# Fitting a Helical Minibinder to a SpaA Pilin-Related Protein

The target is a bacterial SpaA isopeptide-forming pilin-related protein, or possibly a single domain of it.

Target sequence: PATQQVGEGVINGDLYLTSASGAIQKGTNTKVTLEPATSYMKAYYAKFGNLDAAKRDPDVQPPVLDPRRATYVREATTDQNGRFDFDHIPNGTYYISSELTWSAQSDGKTITEGGTVTKLVTVSGSQPQKVLLTR

The binder is a helical miniprotein of 67 residues.

Starting sequence: SREEMLRNKEAALRHRIQLQGAPKADQKELNRLYARLDRLIAAGDERAFQQTYREFLRAAERIRRAQ

Folding the sequences together gives this model.
């Protein structure tokens, strides 16, 4: 049976995106995942990890993720300031990923802005890593 | 390169986060410059991006000193 390895790594992160007008959009109360950078997830995130919601083809469904991810994915939820933390992370290379969308006005129409955001990070040692999850 | 532009855009966002207490007019100036950086990345115009990024940094420093 697979269990998550325990390490000394610490990530202190913030989830922020920006609107087309340049305004900051904090990702509050939003799920963030951390998972090892496998070949499979590299291919997945290359395509879906930083995708604007407005550019999504509604006729294309993203692939169903391998359910075995649940054995090694860590989750956190951002607070009201968009902050999230992960700790006890083994040394290694990881994807941090989330999705944040909001409604905005463009030419008198309500549109959806935002989308997925994903970064690759390397965890080594116990010094907290400060990560701004943005694009 | 595109990677360099993305790194500099992220650096610009870090300045904006630190300057959220600045007067609204100053924040609007930084917002406009930031939105222009985004458009220039999409256009692939690295030369204009770097010029705008320098303008952003000068504005951010001026705003920081005024506080």
């Amino acid at each position: 049976p697979a269990t998550q390895q325990v390490g000394e790594g610490v990530i202190n992160g913030d989830l922020y995106l920006t609107s087309a007008s340049g305004a900051i959009q904090k990702g509050t109360n939003t799920k963030v995942t951390l998972e090892p950078a496998t070949s499979y997830m590299k291919a997945y995130y290359a395509k879906f990890g930083n995708l604007d919601a407005a550019k999504r083809d509604p006729d294309v469904q993203p692939p169903v993720l391998d359910p075995r991810r649940a054995t090694y994915v860590r989750e956190a939820t951002t607070d009201q300031n968009g902050r999230f933390d992960f700790d006890h992370i083994p040394n290694g290379t990881y994807y941090i990923s989330s999705e944040l969308t909001w409604s905005a006005q463009s030419d008198g129409k309500t549109i959806t802005e935002g989308g997925t955001v994903t970064k690759l990070v390397t965890v080594s040692g116990s010094q907290p890593q400060k990560v701004l999850l943005t694009r | 390169s595109r990677e360099e532009m993305l790194r500099n855009k992220e650096a610009a966002l870090r300045h904006r986060i630190q300057l959220q207490g600045a007067p609204k007019a100053d924040q609007k100036e930084l917002n406009r410059l930031y939105a222009r950086l985004d458009r220039l990345i999409a256009a692939g115009d690295e030369r204009a991006f770097q010029q705008t990024y320098r303008e952003f940094l000068r504005a951010a420093e001026r705003i920081r000193r005024a506080q």

The site on the target combines the strand residues Tyr16, Thr18, Ser19, Gly22, Ala23, Ile24, Lys26, Lys119 and Leu132 with the loop residues Ala20, Ser21, Thr134 and Arg135. The binder meets it with its first two helices.

Each trial makes one swap in the current lead, the best design up to that point. All structures and effects on binding are computed rather than measured, and they may be mistaken.

## The two helices against the target

The first trial changes binder Tyr34 to Asp. This tyrosine lies in helix 2 and rests against target Thr18. With the swap, predicted binding comes out far weaker than for the starting design. The variant cannot be placed reliably on the target, so its contacts are unknown. A short, charged aspartate probably cannot cover the surface that the aromatic ring does.

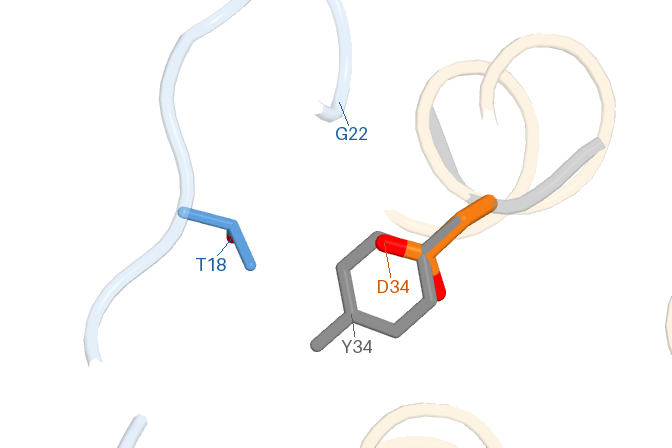
Binder Tyr34 to Asp is overlaid on the earlier pose near target Thr18 and Gly22, with the old side chain gray, the new one orange and target residues blue. Only one of the repeated predictions is pictured each time, with dashes for its possible hydrogen bonds; a bond that most other predictions lack is treated as absent in the text.

In helix 1, binder Lys9 only grazes target Arg135, and the next swap is Lys9 to Glu. In the calculations, it appears to compromise binding severely. No dependable pose emerges. An acid might seem a natural partner for arginine, and the faint original contact does not explain the loss.

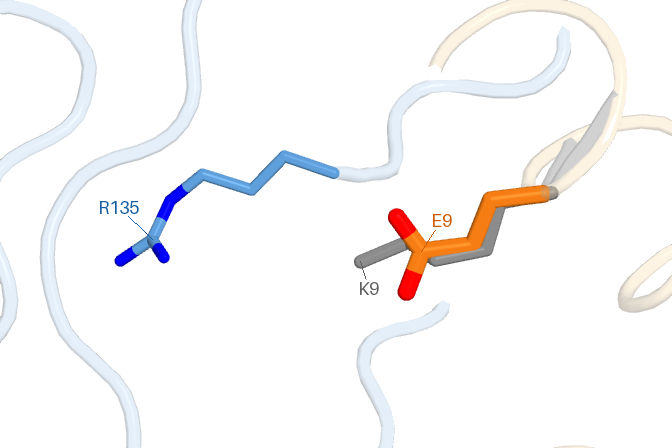
Binder Lys9 to Glu is overlaid on the earlier pose beside target Arg135.

Binder Glu10, also in helix 1, forms a salt bridge with target Lys119 and lies against target Thr134. When the Glu10 to Met variant is assessed, it is predicted to bind far less strongly than the current lead. Its position on the target is uncertain, but methionine has no charge to offer the lysine, which is a likely cause.

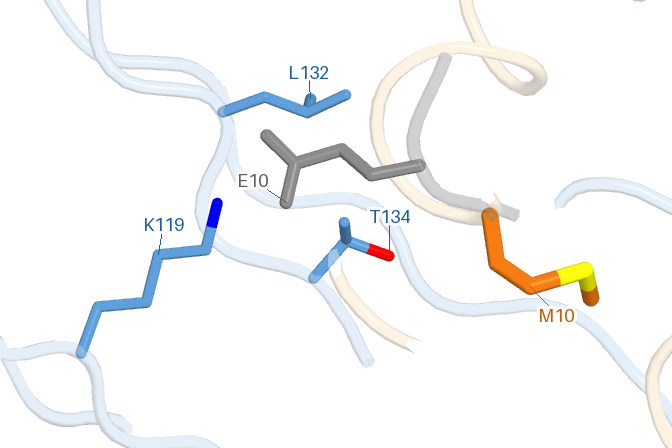
Binder Glu10 to Met is overlaid on the earlier pose with target Lys119, Leu132 and Thr134.

Binder Asn31 sits in helix 2 against target Gly22. With Asn31 to Ala, computed binding comes out far stronger than for the current lead. The alanine touches the same glycine, so no new partner accounts for the gain. Glycine leaves the target backbone exposed, and a methyl group may fit there more easily than an amide that must shed water. Alanine also favors a helix more than asparagine does. This variant becomes the current lead, and Ala31 is carried forward.

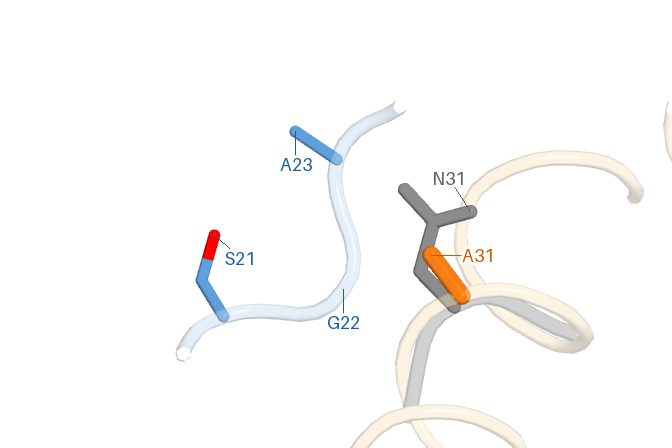
Binder Asn31 to Ala is shown with target Ser21, Gly22 and Ala23.

## Around target Lys119, Arg135 and Thr18

Binder Lys9 to Met removes the charge from the side chain that brushes target Arg135. In the model, this swap appears to weaken binding greatly. The methionine only just reaches target Leu132, and the binder shifts. Binder Glu10 leaves target Lys119 and Thr134 for Lys130, binder Leu13 trades target Leu132 for Tyr16, and binder Arg16 gains a hydrogen bond to target Thr18. The new contacts seem a poor exchange for the old.

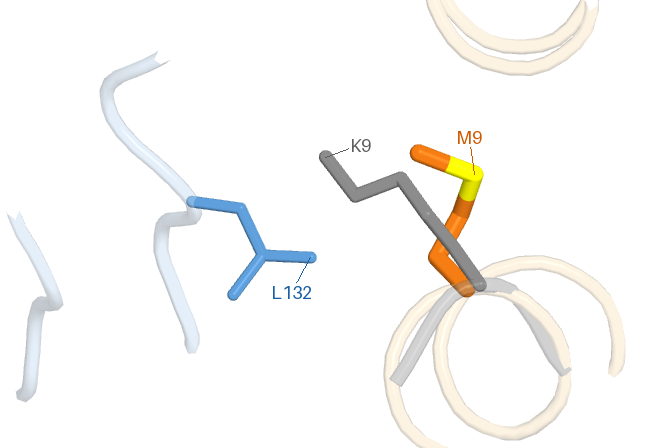
Binder Lys9 to Met is shown near target Leu132, with the old binder laid onto the new pose.

The next trial takes binder Glu10 to Leu, placing a branched hydrocarbon where the acid meets target Lys119 and Thr134. The variant is expected to bind much less strongly than the current lead. It yields no trustworthy pose. As with methionine, nonpolar surface apparently cannot stand in for the salt bridge.

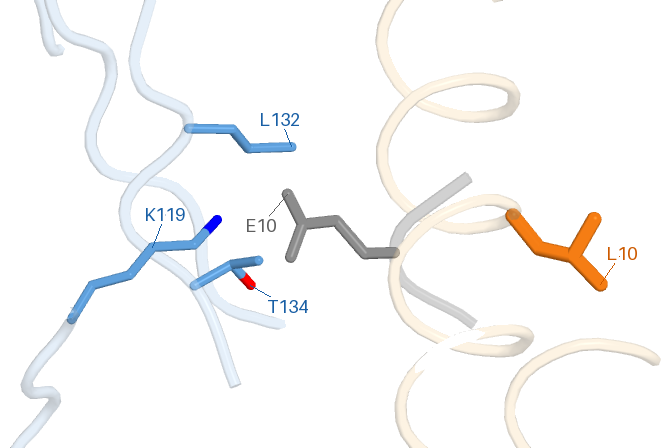
Binder Glu10 to Leu is overlaid on the earlier pose among target Lys119, Leu132 and Thr134.

Binder Tyr34 to Asp is now tried with Ala31 present, again replacing the ring that rests on target Thr18. Predicted binding comes out far weaker than for the current lead. Here the aspartate can be seen to make only glancing contact with Thr18, while binder Ala31 loses its contact with target Gly22. This suggests that the ring helps seat the neighboring stretch of helix 2.

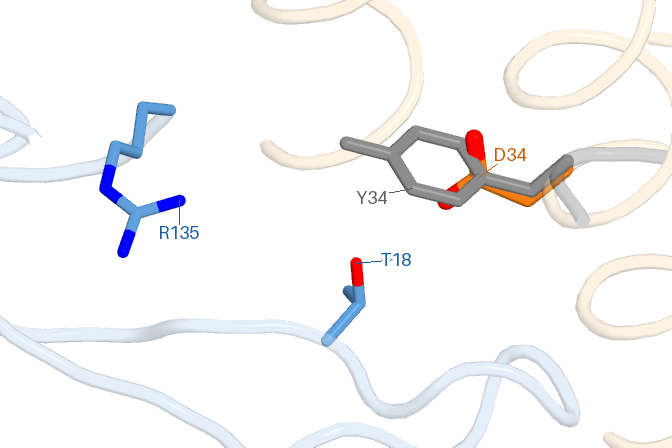
Binder Tyr34 to Asp is shown with target Thr18 and Arg135.

Binder Glu10 to Arg reverses the charge beside target Lys119 and Thr134. By the calculation, the swap appears to compromise binding badly. No reliable arrangement is found. Putting a positive group beside the target lysine plausibly turns an attraction into a repulsion.

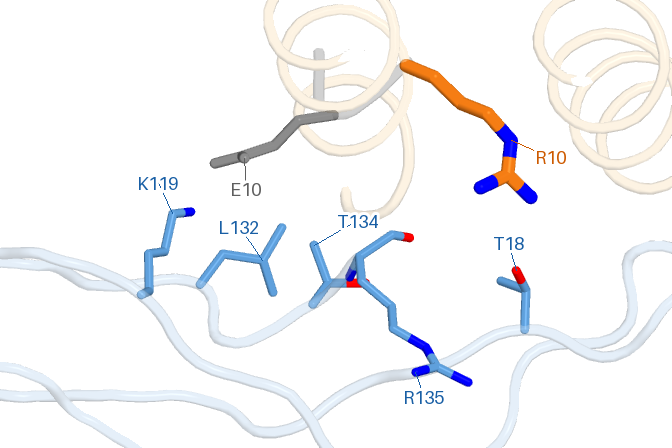
Binder Glu10 to Arg is overlaid on the earlier pose with target Thr18, Lys119, Leu132, Thr134 and Arg135.

## The patch around target Leu132

Binder Leu13 projects from helix 1 onto target Ile24, Leu132 and Thr134. Leu13 to Ile keeps the size and hydrophobicity but moves the branch closer to the backbone. This variant is predicted to bind far less strongly than the current lead. The isoleucine retains target Ile24 and reaches Thr18, but gives up Leu132 and Thr134. Binder Glu10 also comes away from target Thr134. The patch therefore seems to select for shape as well as nonpolar character.

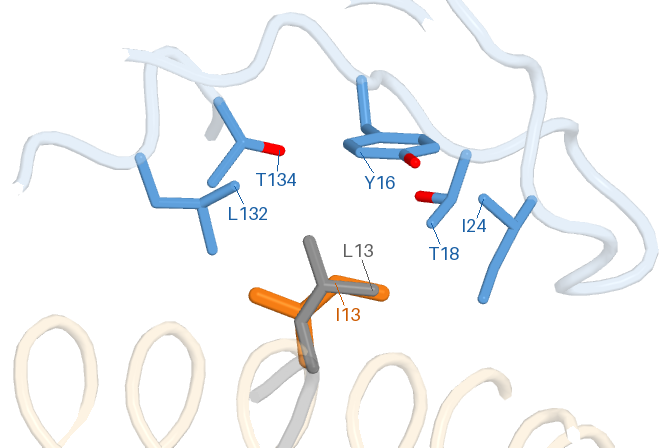
Binder Leu13 to Ile is shown among target Tyr16, Thr18, Ile24, Leu132 and Thr134.

Binder Glu10 to Gln offers target Lys119 and Thr134 a neutral side chain of nearly the same shape. With this swap, modelled binding comes out much weaker than for the current lead. The glutamine still lies against Thr134, but its link to Lys119 is now a hydrogen bond. Because so little else changes, this is the clearest sign that the negative charge matters, a reading that also fits methionine, leucine and arginine.

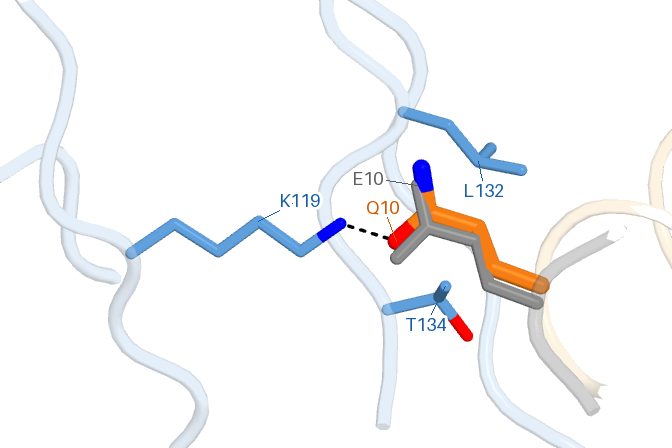
Binder Glu10 to Gln is shown with target Lys119, Leu132 and Thr134.

Binder Lys9 to Phe puts an aromatic ring in place of the lysine that skims target Arg135. In the prediction, it appears to reduce binding sharply. The ring settles against target Leu132 and Thr134, and the binder adopts a different pose. In the current lead, binder Leu13 covers both residues, so the ring may be competing for surface already in use.

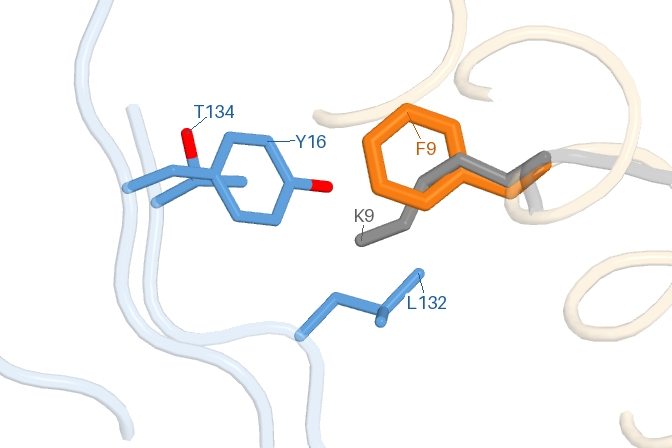
Binder Lys9 to Phe is shown with target Tyr16, Leu132 and Thr134, with the old binder laid onto the new pose.

Binder Leu13 to Ser brings a small polar group to the position that contacts target Ile24, Leu132 and Thr134. The variant is computed to bind far less strongly than the current lead. Its placement is unresolved. Serine is probably too short and too polar to cover this largely hydrophobic surface.

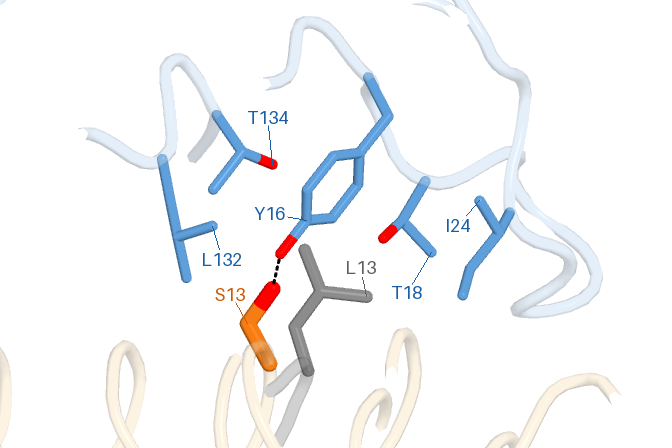
Binder Leu13 to Ser is shown with target Tyr16, Thr18, Ile24, Leu132 and Thr134.

The next residue in helix 1, binder Arg14, leans on target Leu132. With Arg14 to Ile, predicted binding comes out about equal to that of the current lead. Isoleucine touches the same leucine, which suggests that the hydrocarbon part of either side chain serves and that the charge is dispensable. The swap is not kept.

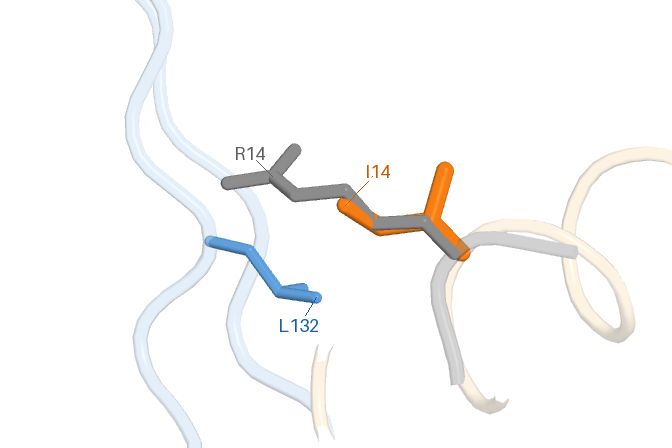
Binder Arg14 to Ile is shown against target Leu132.

Binder Lys9 to Leu returns to the position that lightly touches target Arg135. In the model, the swap appears to compromise binding heavily. Leucine presses against target Leu132, binder Leu13 loses that contact, and the pose shifts. Binder Glu10 parts from target Lys119 and Thr134 and forms a salt bridge with target Lys130, close to the like charge of target Asp14. All three hydrophobic replacements for Lys9 thus reach Leu132 and alter the pose, perhaps by drawing helix 1 out of register. The glutamate result hints that the positive charge also has value of its own.

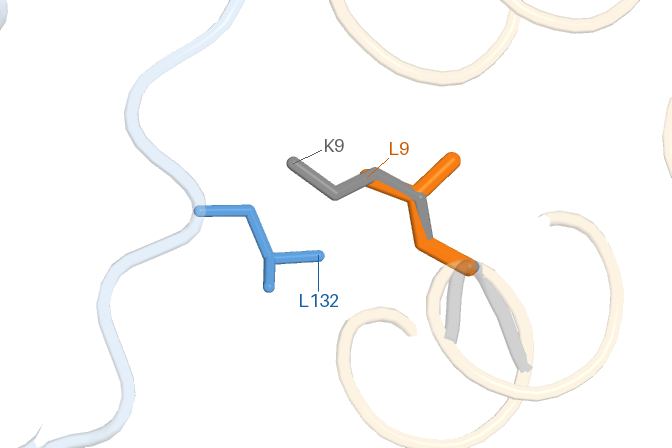
Binder Lys9 to Leu is shown beside target Leu132, with the old binder laid onto the new pose.

## The target segment from Thr18 to Ile24

Binder Asp38 lies one turn beyond Tyr34 in helix 2 and scarcely reaches target Thr18. When Asp38 to Met is assessed, the variant is predicted to bind more strongly than the current lead. The methionine rests on target Ala20, although binder Ala31 no longer lies against target Gly22. A long, flexible, nonpolar side chain probably suits the methyl group of Ala20 better than a short acid does. The variant becomes the current lead, carrying both Ala31 and Met38.

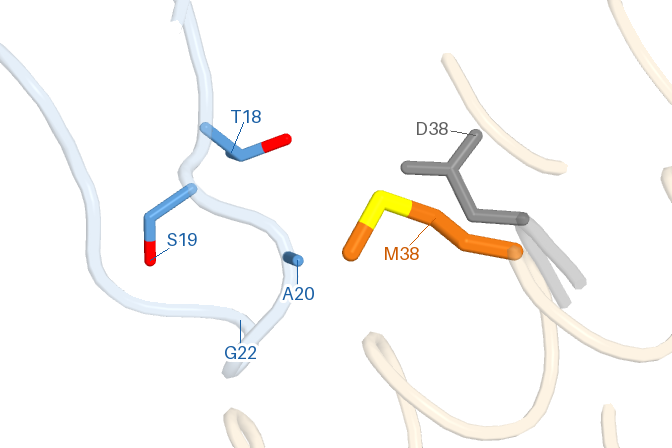
Binder Asp38 to Met is shown with target Thr18, Ser19, Ala20 and Gly22.

Binder Leu13 to Glu introduces an acid where the leucine meets target Ile24, Leu132 and Thr134. Computed binding comes out far weaker than for the current lead. The model gives no credible pose. Burying a charge against nonpolar side chains is likely to be costly, and, like isoleucine and serine, glutamate lacks the shape of leucine.

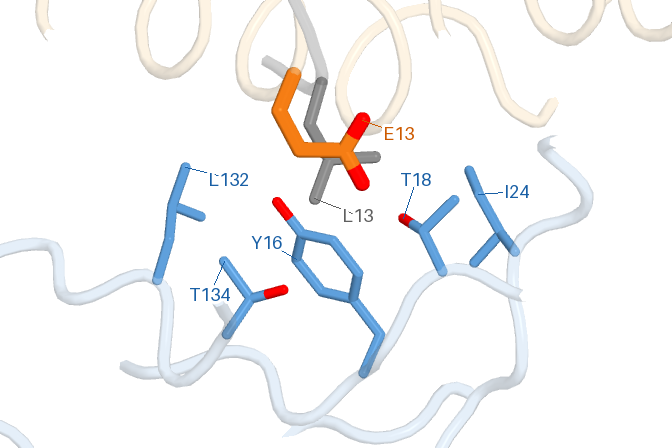
Binder Leu13 to Glu is shown among target Tyr16, Thr18, Ile24, Leu132 and Thr134.

Binder Ala35 in helix 2 touches target Ser21, and Ala35 to Val enlarges it. In the calculations, this swap appears to be neutral for binding. Valine keeps the contact with Ser21. Elsewhere, binder Leu13 gains contact with target Thr18, and the binder's loop residue Gln20 exchanges its hydrogen bond to target Tyr16 for packing against target Ile24. These changes may roughly cancel, and Ala35 is retained.

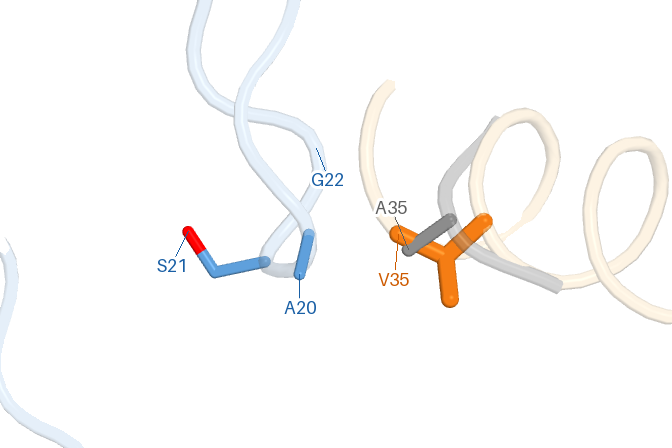
Binder Ala35 to Val is shown with target Ala20, Ser21 and Gly22.

## The interface as a whole

The best design carries two swaps, Asn31 to Ala and Asp38 to Met. It is predicted to bind far more strongly than the starting design, and its interface is modelled with confidence.

Final sequence: SREEMLRNKEAALRHRIQLQGAPKADQKELARLYARLMRLIAAGDERAFQQTYREFLRAAERIRRAQ

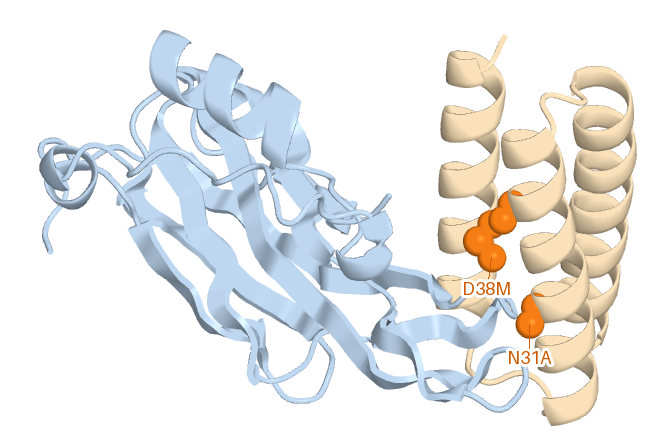
The final complex is shown with the target pale blue, the binder pale orange and the side chains from Asn31 to Ala and Asp38 to Met as orange spheres.

On helix 1 of the binder, the predictions favor glutamate at position 10 to pair with target Lys119, and leucine at position 13 to fit target Ile24, Leu132 and Thr134. They also favor lysine at position 9, which in the final model forms a hydrogen bond to the backbone of target Arg135. Binder position 14 accepts either arginine or isoleucine against target Leu132. Binder Arg16, Ile17 and Gln20 also contact the target, but their preferences are untested.

On helix 2, the predictions favor a small alanine at position 31, the tyrosine ring at 34 against target Thr18, and a nonpolar methionine at 38 against target Ala20. Alanine and valine serve about equally at position 35, beside target Ser21.

The changes to avoid, by these predictions, are removing or reversing the charge at binder position 9 or 10, altering the shape or polarity of Leu13, and replacing Tyr34 with a short acid. Added hydrophobic surface appears to help where it reaches a new part of the target, as at position 38, and to hurt where it disturbs established contacts, as at position 9.